# Nanobody mutations against a Sphingomonadales 2-keto-4-pentenoate hydratase

Target sequence, possibly a single domain of the enzyme: MISSISLALVRARKAAAALDGFPGDLPETLEDAYDVQAKSRHAWADRVGGWKVGGVPPAFLSRFDERRLAGPIFAKNIYSAIWNEATSMPVYPGFAAIEGELIFCLGDNEDEDTLHVGVEIATSPLPAINDMGPIAVICDFGNNGGLIVGPEIKDWRSYKPNFFEVVTEIEGKIVGKTEMRDFGEDALLALAFMRDHAKRQGIDLPAGTYISTGAITGVHETVAGAQSVVRFGPLGNLRIQLFPAQPLP

Starting nanobody (VHH): QVQLVESGGGLVQAGGSLRLSCAASERIDSFYTMGWFRQAPGKEREFVAAIYLRVDATDYADSVKGRFTISRDNNKNTISLQMNSLKPEDTAVYYCAASHNSSWDVGYEYFLHWGQGTQVTVSS

Predicted starting complex, target first:
Amino acid sequence: MISSISLALVRARKAAAALDGFPGDLPETLEDAYDVQAKSRHAWADRVGGWKVGGVPPAFLSRFDERRLAGPIFAKNIYSAIWNEATSMPVYPGFAAIEGELIFCLGDNEDEDTLHVGVEIATSPLPAINDMGPIAVICDFGNNGGLIVGPEIKDWRSYKPNFFEVVTEIEGKIVGKTEMRDFGEDALLALAFMRDHAKRQGIDLPAGTYISTGAITGVHETVAGAQSVVRFGPLGNLRIQLFPAQPLP
Amino acid sequence: QVQLVESGGGLVQAGGSLRLSCAASERIDSFYTMGWFRQAPGKEREFVAAIYLRVDATDYADSVKGRFTISRDNNKNTISLQMNSLKPEDTAVYYCAASHNSSWDVGYEYFLHWGQGTQVTVSS
């Protein structure tokens, strides 16, 4: 069951093909879902360059003790971005969305961690992955298909901007907007979760690992071909161009 | 432009009931999530209840579980909040909210569309 689910999900991603539904019975526990994820991670022909942290929806908190979930981000799907130039990112034909986020880059010591603006590309061969709930999300790499790491936020621990607004636009239309009062408060909770999760799972988090800490304006579904912008208040903008993923060898 | 209009607020004795309604200017099945928030004087706007329209699932704040019920009527383009066993602590302005955002997160920041609110006052 775990092996057949893992194989089907990995094959669909390699083929850049949609699945018509979850490939088997949904696992009943988070532990089983992470076993699927681990098997898939070890079968994937790329190193892990980062981890995404997402929320477990409130509707599921009565079934599960965890408020957050994690998924790997593979190194070839991590791109550095400069302000105002577009980053081209692939998406699968099933599900595609963009998410503006704060991203840690881990140092040798916690006081050496840097914080960046960025964009997670959420994508999966499963069109209804979010509707299926957190088990399905965990099984398919946390619904991650890539990460855009933008410029560092210098001195983020002391930076308290007035009117810091993050805005997400898709095809010129505002789809999300959030006012931030502080940097890093919620992002630090996500990082703490990821460090504890890694310890429990036997995962190394060496210096240079990226931790994407969760959507600021939400999960904004879109399609291949879409052009998007995430505006990070006075700091600047990141631009995204989506294109269809191609099969892998 | 999405418009949301709440109705059904008013004054009620503790232990009583009210039913709030929210009419949307477009089909409600075009939203991923609709819900209710409330704000008491001097306090932050807080989550009350949500309905996830694609999967017909619901979620409630702990303070209202078992007392409040959110429901939908696709034919009328409305959602409703049945509020039973009301307490003075439920006194607030109640806001309808809607999102095309496919996040299941019910944080206030994930909703782009808001009604103007309807007052609910629960007297002791």

The site on the target includes a strand from Lys173 to Thr178, a loop from Ala215 to Glu221, a hydrophobic patch from Pro57 to Phe60, and helical Asn130 and Asp131. The starting nanobody engages it mainly through CDR3, with CDR1 and CDR2 reaching the target's acidic Asp131 and Glu221. Numbering is sequential along each chain rather than by an antibody scheme.

All structures and outcomes here are computed, not measured. Each trial mutates the current lead, initially the starting nanobody, and is compared with it.

## Trial 1: p.Asp105Ser

Following p.Asp105Ser, the nanobody is predicted to bind much less tightly. Asp105 in CDR3 makes no consistent target contact, yet with serine there the complex cannot be modelled reliably. The contacts do not explain this, though the carboxylate may help hold the loop in shape. Asp105 stays.

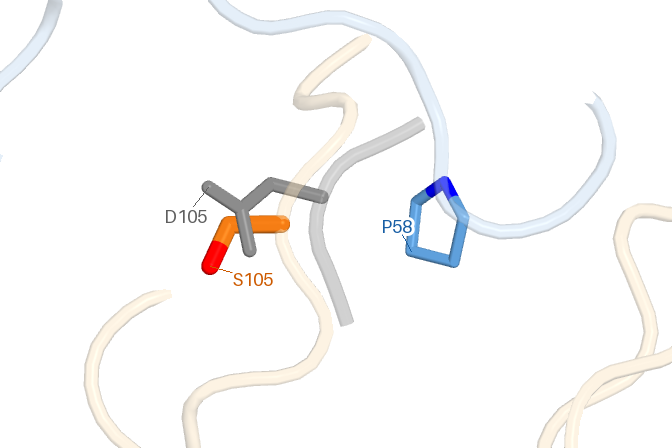
The p.Asp105Ser mutation near target Pro58, with the old side chain in gray, the new one in orange and target residues in blue. Dashes in these pictures mark polar contacts in a single prediction; the text counts only contacts that most of the models share.

## Trial 2: p.Glu109Arg/p.Tyr110Phe

The CDR3 pair p.Glu109Arg/p.Tyr110Phe is predicted to improve binding. Glu109 rests against target Thr178, and arginine keeps that contact while adding a hydrogen bond from its own backbone. Phe110 gives up the tyrosine's hydrogen bond to the backbone of target Ala215 but still lies on target Thr217 and Gly218, where the lack of a glycine side chain leaves room for a ring. Neither mutation is tested alone, so the gain belongs to the pair. Both enter the current lead.

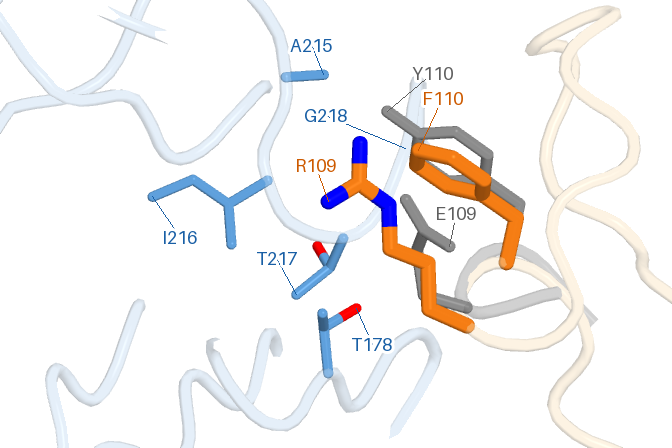
The p.Glu109Arg/p.Tyr110Phe pair with target Thr178 and Ala215 to Gly218.

## Trial 3: p.Tyr108Ser

Swapping in p.Tyr108Ser is expected to give a stronger binder. Tyr108 in CDR3 only grazes target Arg181, and serine has no lasting contact. Elsewhere, binder His100 gains packing against target Val175 and a backbone hydrogen bond to target His220. Binder Tyr32 trades its hydrogen bond with target Asp131 for packing against Glu221, and binder Arg54 stops packing against Asp131. Removing a bulky, little-used ring may let the loops settle better. Ser108 is carried forward.

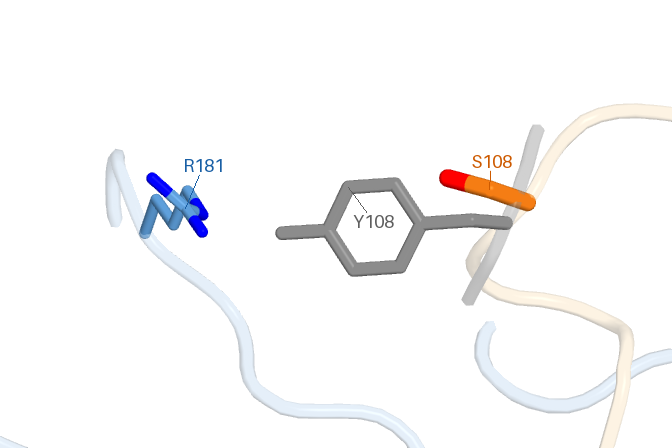
The p.Tyr108Ser mutation beside target Arg181.

## Trial 4: p.Leu112Gln

For p.Leu112Gln, the prediction is much weaker binding than the current lead. Leu112 in CDR3 covers Ile174, Val175 and Gly176 of the target strand, whereas the glutamine variant has no dependable modelled position on the target. A polar amide is probably a poor substitute on this nonpolar stretch. Leucine remains.

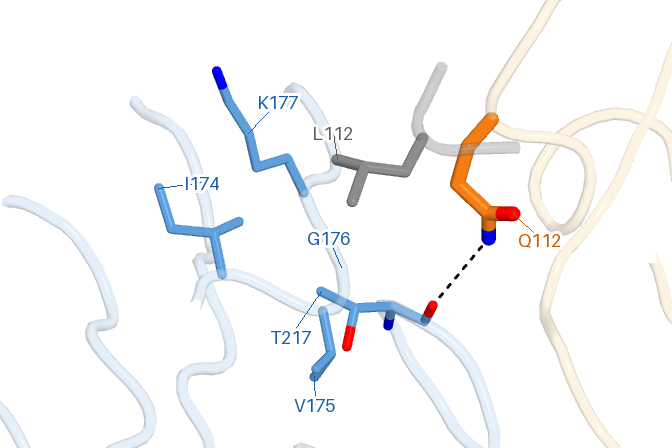
The p.Leu112Gln mutation with target Ile174 to Lys177 and Thr217.

## Trial 5: p.Tyr32Arg

With p.Tyr32Arg, the nanobody is predicted to bind less tightly. Tyr32 in CDR1 leans on target Glu221, and arginine instead forms salt bridges with both Asp131 and Glu221. However, binder Arg54 loses its own bridge to Glu221, and binder His100 loses its contacts with target Val175 and His220. New contacts from binder Asn101 and Ser102 to the target loop evidently do not compensate. The two arginines may compete for the same acidic patch. Tyr32 is kept.

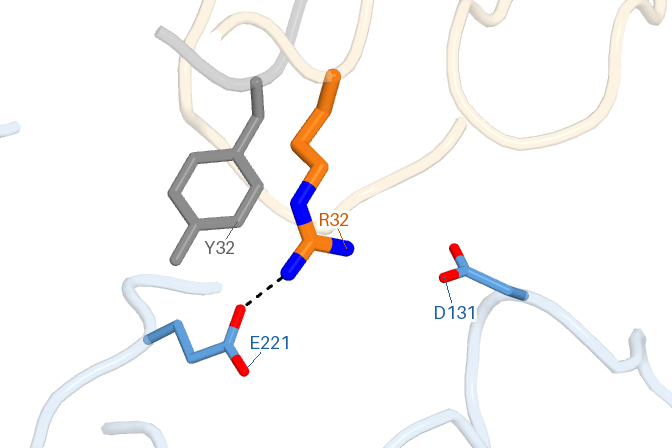
The p.Tyr32Arg mutation facing target Asp131 and Glu221.

## Trial 6: p.His100Tyr

The p.His100Tyr mutation is expected to improve binding. His100 in CDR3 packs against target Val175 and hydrogen-bonds through its backbone to target His220. Tyrosine preserves both contacts and also reaches target Lys173, adding packing and a hydrogen bond. It plausibly suits the lysine because its ring can lie along the carbon chain while its hydroxyl meets the amino group. This variant becomes the current lead.

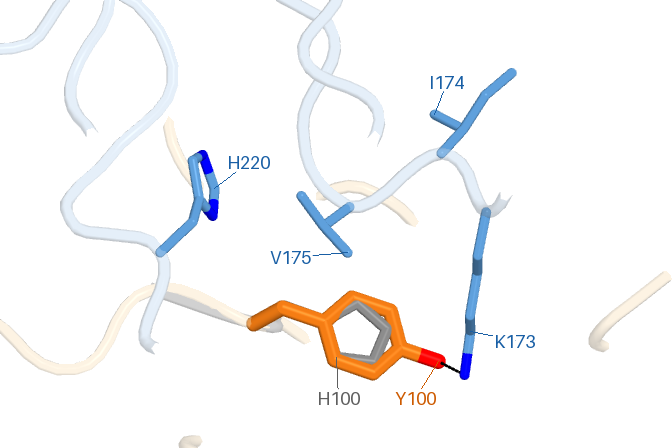
The p.His100Tyr mutation with target Lys173, Ile174, Val175 and His220.

## Trial 7: p.Tyr32Pro

Swapping in p.Tyr32Pro is expected to leave an about equally good binder. Proline loses the tyrosine's packing against target Glu221 and makes no regular contact of its own, while binder Ser102 gains a backbone hydrogen bond to target Asn130. The ring therefore seems dispensable, which suggests that the cost of arginine here comes from disturbing other contacts. The current lead retains Tyr32.

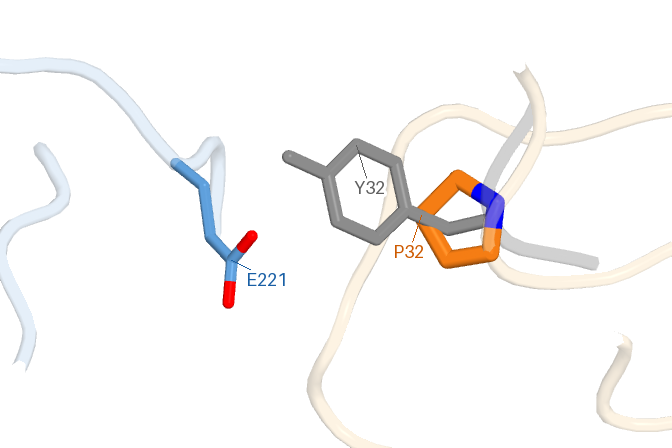
The p.Tyr32Pro mutation beside target Glu221.

## Trial 8: p.Arg54Leu

For p.Arg54Leu, predicted binding falls far below that of the current lead. Arg54 in CDR2 forms a salt bridge with target Glu221. Leucine, shorter and uncharged, finds no stable partner, and binder Asp59 also loses contact with target Ala59. The charge pair likely helps anchor CDR2, and Arg54 stays.

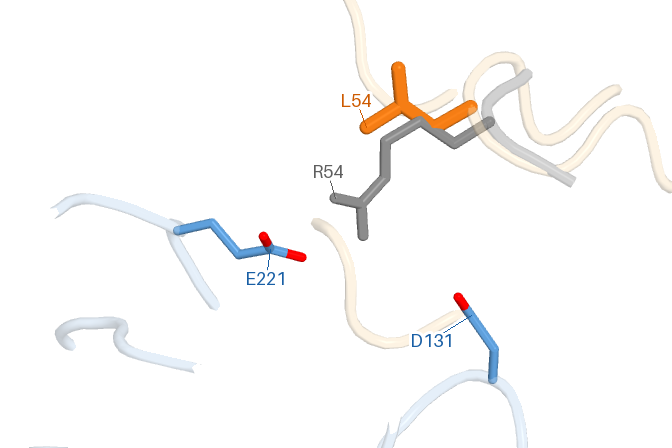
The p.Arg54Leu mutation near target Asp131 and Glu221.

## Trial 9: p.Phe110Glu

Following p.Phe110Glu, the nanobody is expected to bind far less tightly. Phe110 in CDR3 sits on target Thr217 and Gly218, but the glutamate variant yields no convincing complex. Glutamate lacks the flat face shared by phenylalanine and tyrosine, and burying its charge here is probably costly. Phe110 is retained.

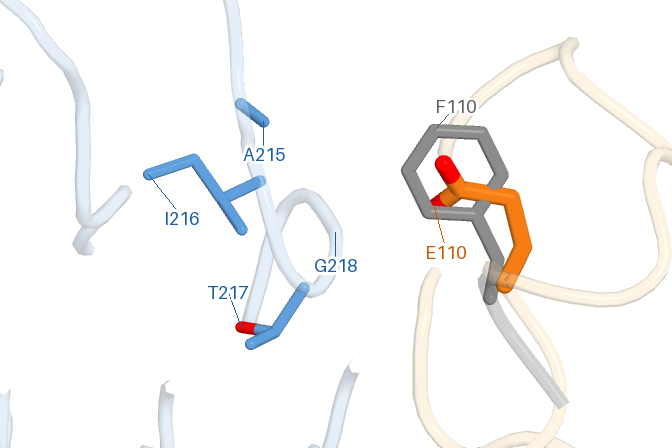
The p.Phe110Glu variant laid onto the earlier design's pose, with target Ala215 to Gly218.

## Trial 10: p.Leu112Asp

The p.Leu112Asp mutation is predicted to impair binding severely. In the current lead, Leu112 spans target Ile174 to Lys177, whereas aspartate just brushes Val175 and Gly176. Binder Tyr100 also loses its hold on target Lys173, and binder Tyr32 leaves target Glu221. A few contacts appear, including a salt bridge from binder Arg54 to target Asp131, without rescuing the design. As with glutamine, the likely problem is a polar group on a nonpolar surface. Leu112 stays.

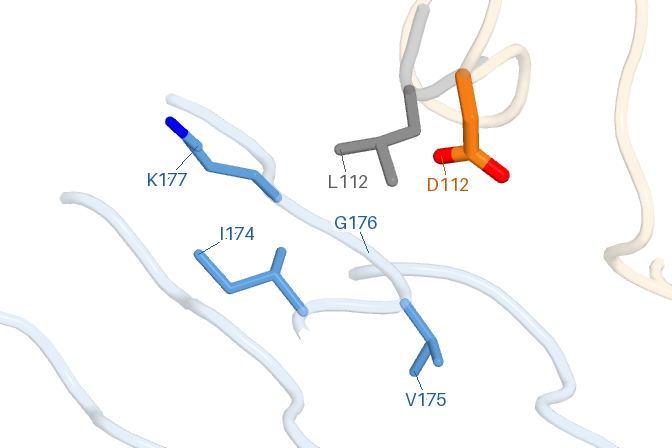
The p.Leu112Asp mutation against target Ile174 to Lys177.

## Trial 11: p.Asn101Leu

Swapping in p.Asn101Leu is predicted to give a much weaker binder. Asn101 in CDR3 packs against target Gly218 and hydrogen-bonds to the backbone of target Val219. With leucine, the nanobody's placement becomes uncertain. Leucine is similar in size but its side chain cannot hydrogen-bond, so it may leave the target backbone without a partner. Asparagine is kept.

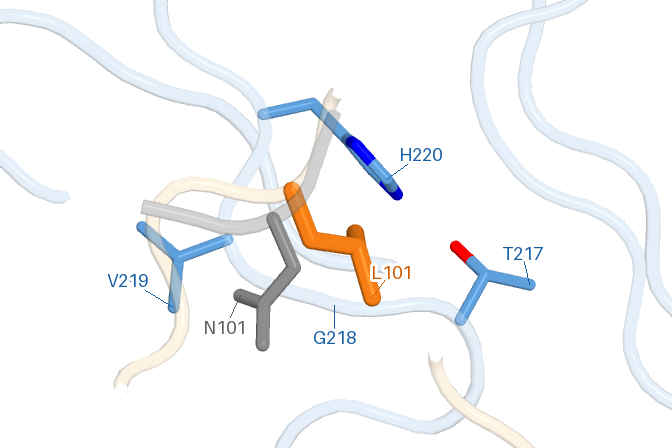
The p.Asn101Leu variant laid onto the earlier design's pose, with target Thr217 to His220.

## Trial 12: p.Tyr100Phe/p.Ser102Ala

For p.Tyr100Phe/p.Ser102Ala, both in CDR3, computed binding is far weaker than in the current lead. Phe100 loses the tyrosine's contacts with target Lys173 and Val175 and only skims Val219 and His220. Ala102 keeps the serine's backbone pairing with target Val219 but loses its hydrogen bond and packing with Glu221. It instead packs against target Phe95 and Val219 and bonds through its backbone to Asn130.

Elsewhere, binder Trp104 loses a hydrogen bond to target Asp131, binder Leu112 leaves target Lys177, and binder Tyr32 gains a hydrogen bond to target Glu221. Two hydroxyls are removed at once, so this trial cannot apportion the loss. Neither mutation is kept.

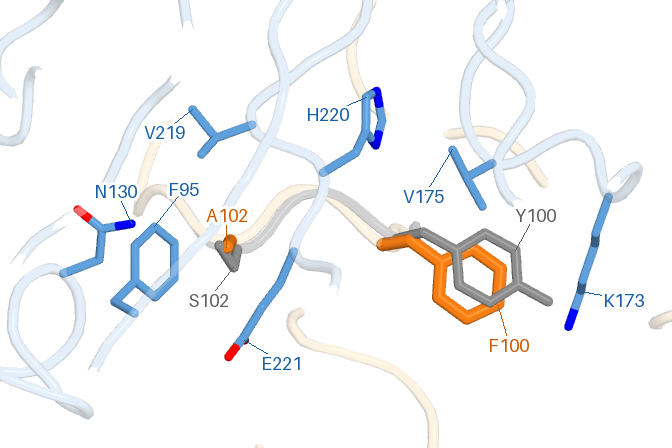
The p.Tyr100Phe/p.Ser102Ala pair with target Phe95, Asn130, Lys173, Val175 and Val219 to Glu221.

## Trial 13: p.Tyr100Phe

With p.Tyr100Phe alone, the nanobody is predicted to bind much less tightly. The ring still packs against target Lys173 and Val175, but the hydrogen bond to Lys173 and the backbone bond to target His220 both disappear. Binder Tyr32 and Ser102 gain hydrogen bonds to target Glu221 and Asn130, respectively, without offsetting this. The hydroxyl appears to matter greatly, and its removal could account for the previous result whatever Ala102 contributes. Tyr100 stays.

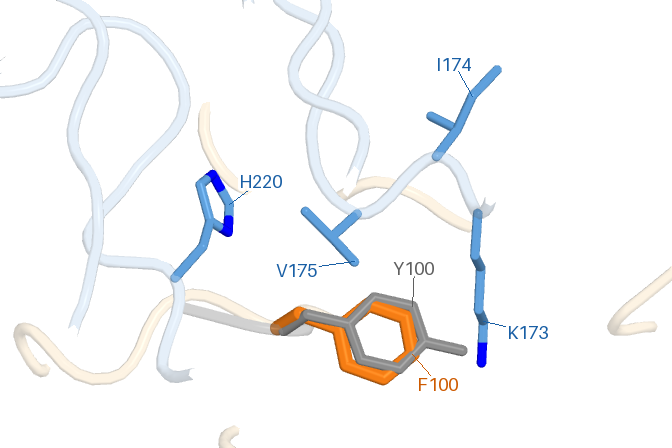
The p.Tyr100Phe mutation with target Lys173, Ile174, Val175 and His220.

## Trial 14: p.Val55Trp/p.Asp59Tyr

The CDR2 pair p.Val55Trp/p.Asp59Tyr is expected to impair binding. Trp55 packs against target Asp131, as valine does. Binder Tyr59 keeps the aspartate's contact with target Ala59 and extends it to Pro58. No contact is lost, so the contacts do not explain the decline, and neither mutation can be singled out. Both are dropped.

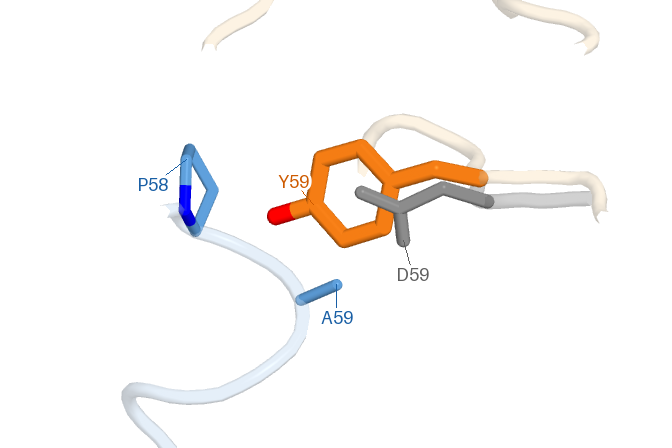
The p.Asp59Tyr half of the pair, beside target Pro58 and Ala59.

## Final design

The best design is the one from trial 6, carrying p.His100Tyr/p.Tyr108Ser/p.Glu109Arg/p.Tyr110Phe. It is predicted to bind far better than the starting nanobody, and its interface is modelled with confidence.

Final sequence: QVQLVESGGGLVQAGGSLRLSCAASERIDSFYTMGWFRQAPGKEREFVAAIYLRVDATDYADSVKGRFTISRDNNKNTISLQMNSLKPEDTAVYYCAASYNSSWDVGSRFFLHWGQGTQVTVSS

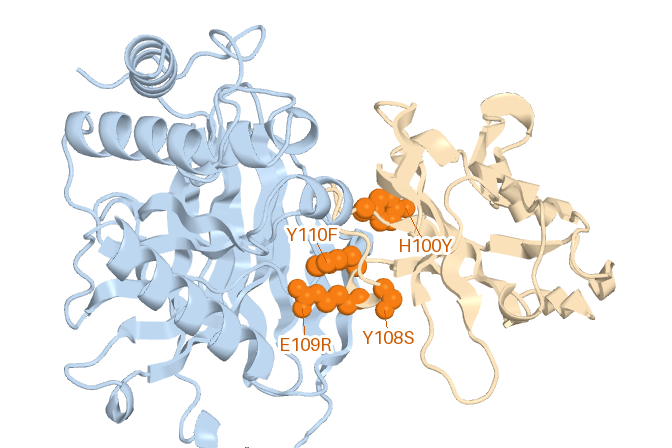
The whole final complex, with the target in pale blue, the binder in pale orange and side chains that differ from the start as orange spheres.

## What this target wants from a binder

The predictions favor a CDR3 that grips both the target strand and the target loop. On the strand, binder Tyr100 supplies a ring and a hydroxyl for target Lys173, and Leu112 supplies nonpolar cover for target Ile174 to Lys177. On the loop, binder Asn101 hydrogen-bonds to the backbone of target Val219, and an aromatic ring at 110 lies on target Thr217 and Gly218. From CDR2, Arg54 provides a positive charge for target Glu221.

Other binder positions contribute contacts but are not tested individually. Ser102 bonds to target Val219 and Glu221, and Trp104 covers target Pro57, Ala59 and Phe60. Arg109 contacts target Thr178 and, in the final model, forms a salt bridge with target Asp186 and a hydrogen bond to the Ala215 backbone.

Away from the main contacts, the predictions favor keeping Asp105 and using a small serine at 108, and they tolerate proline at 32. They disfavor polar or charged side chains at 112, glutamate at 110, leucine at 54 or 101, phenylalanine at 100, arginine at 32, and large aromatics at 55 and 59 together.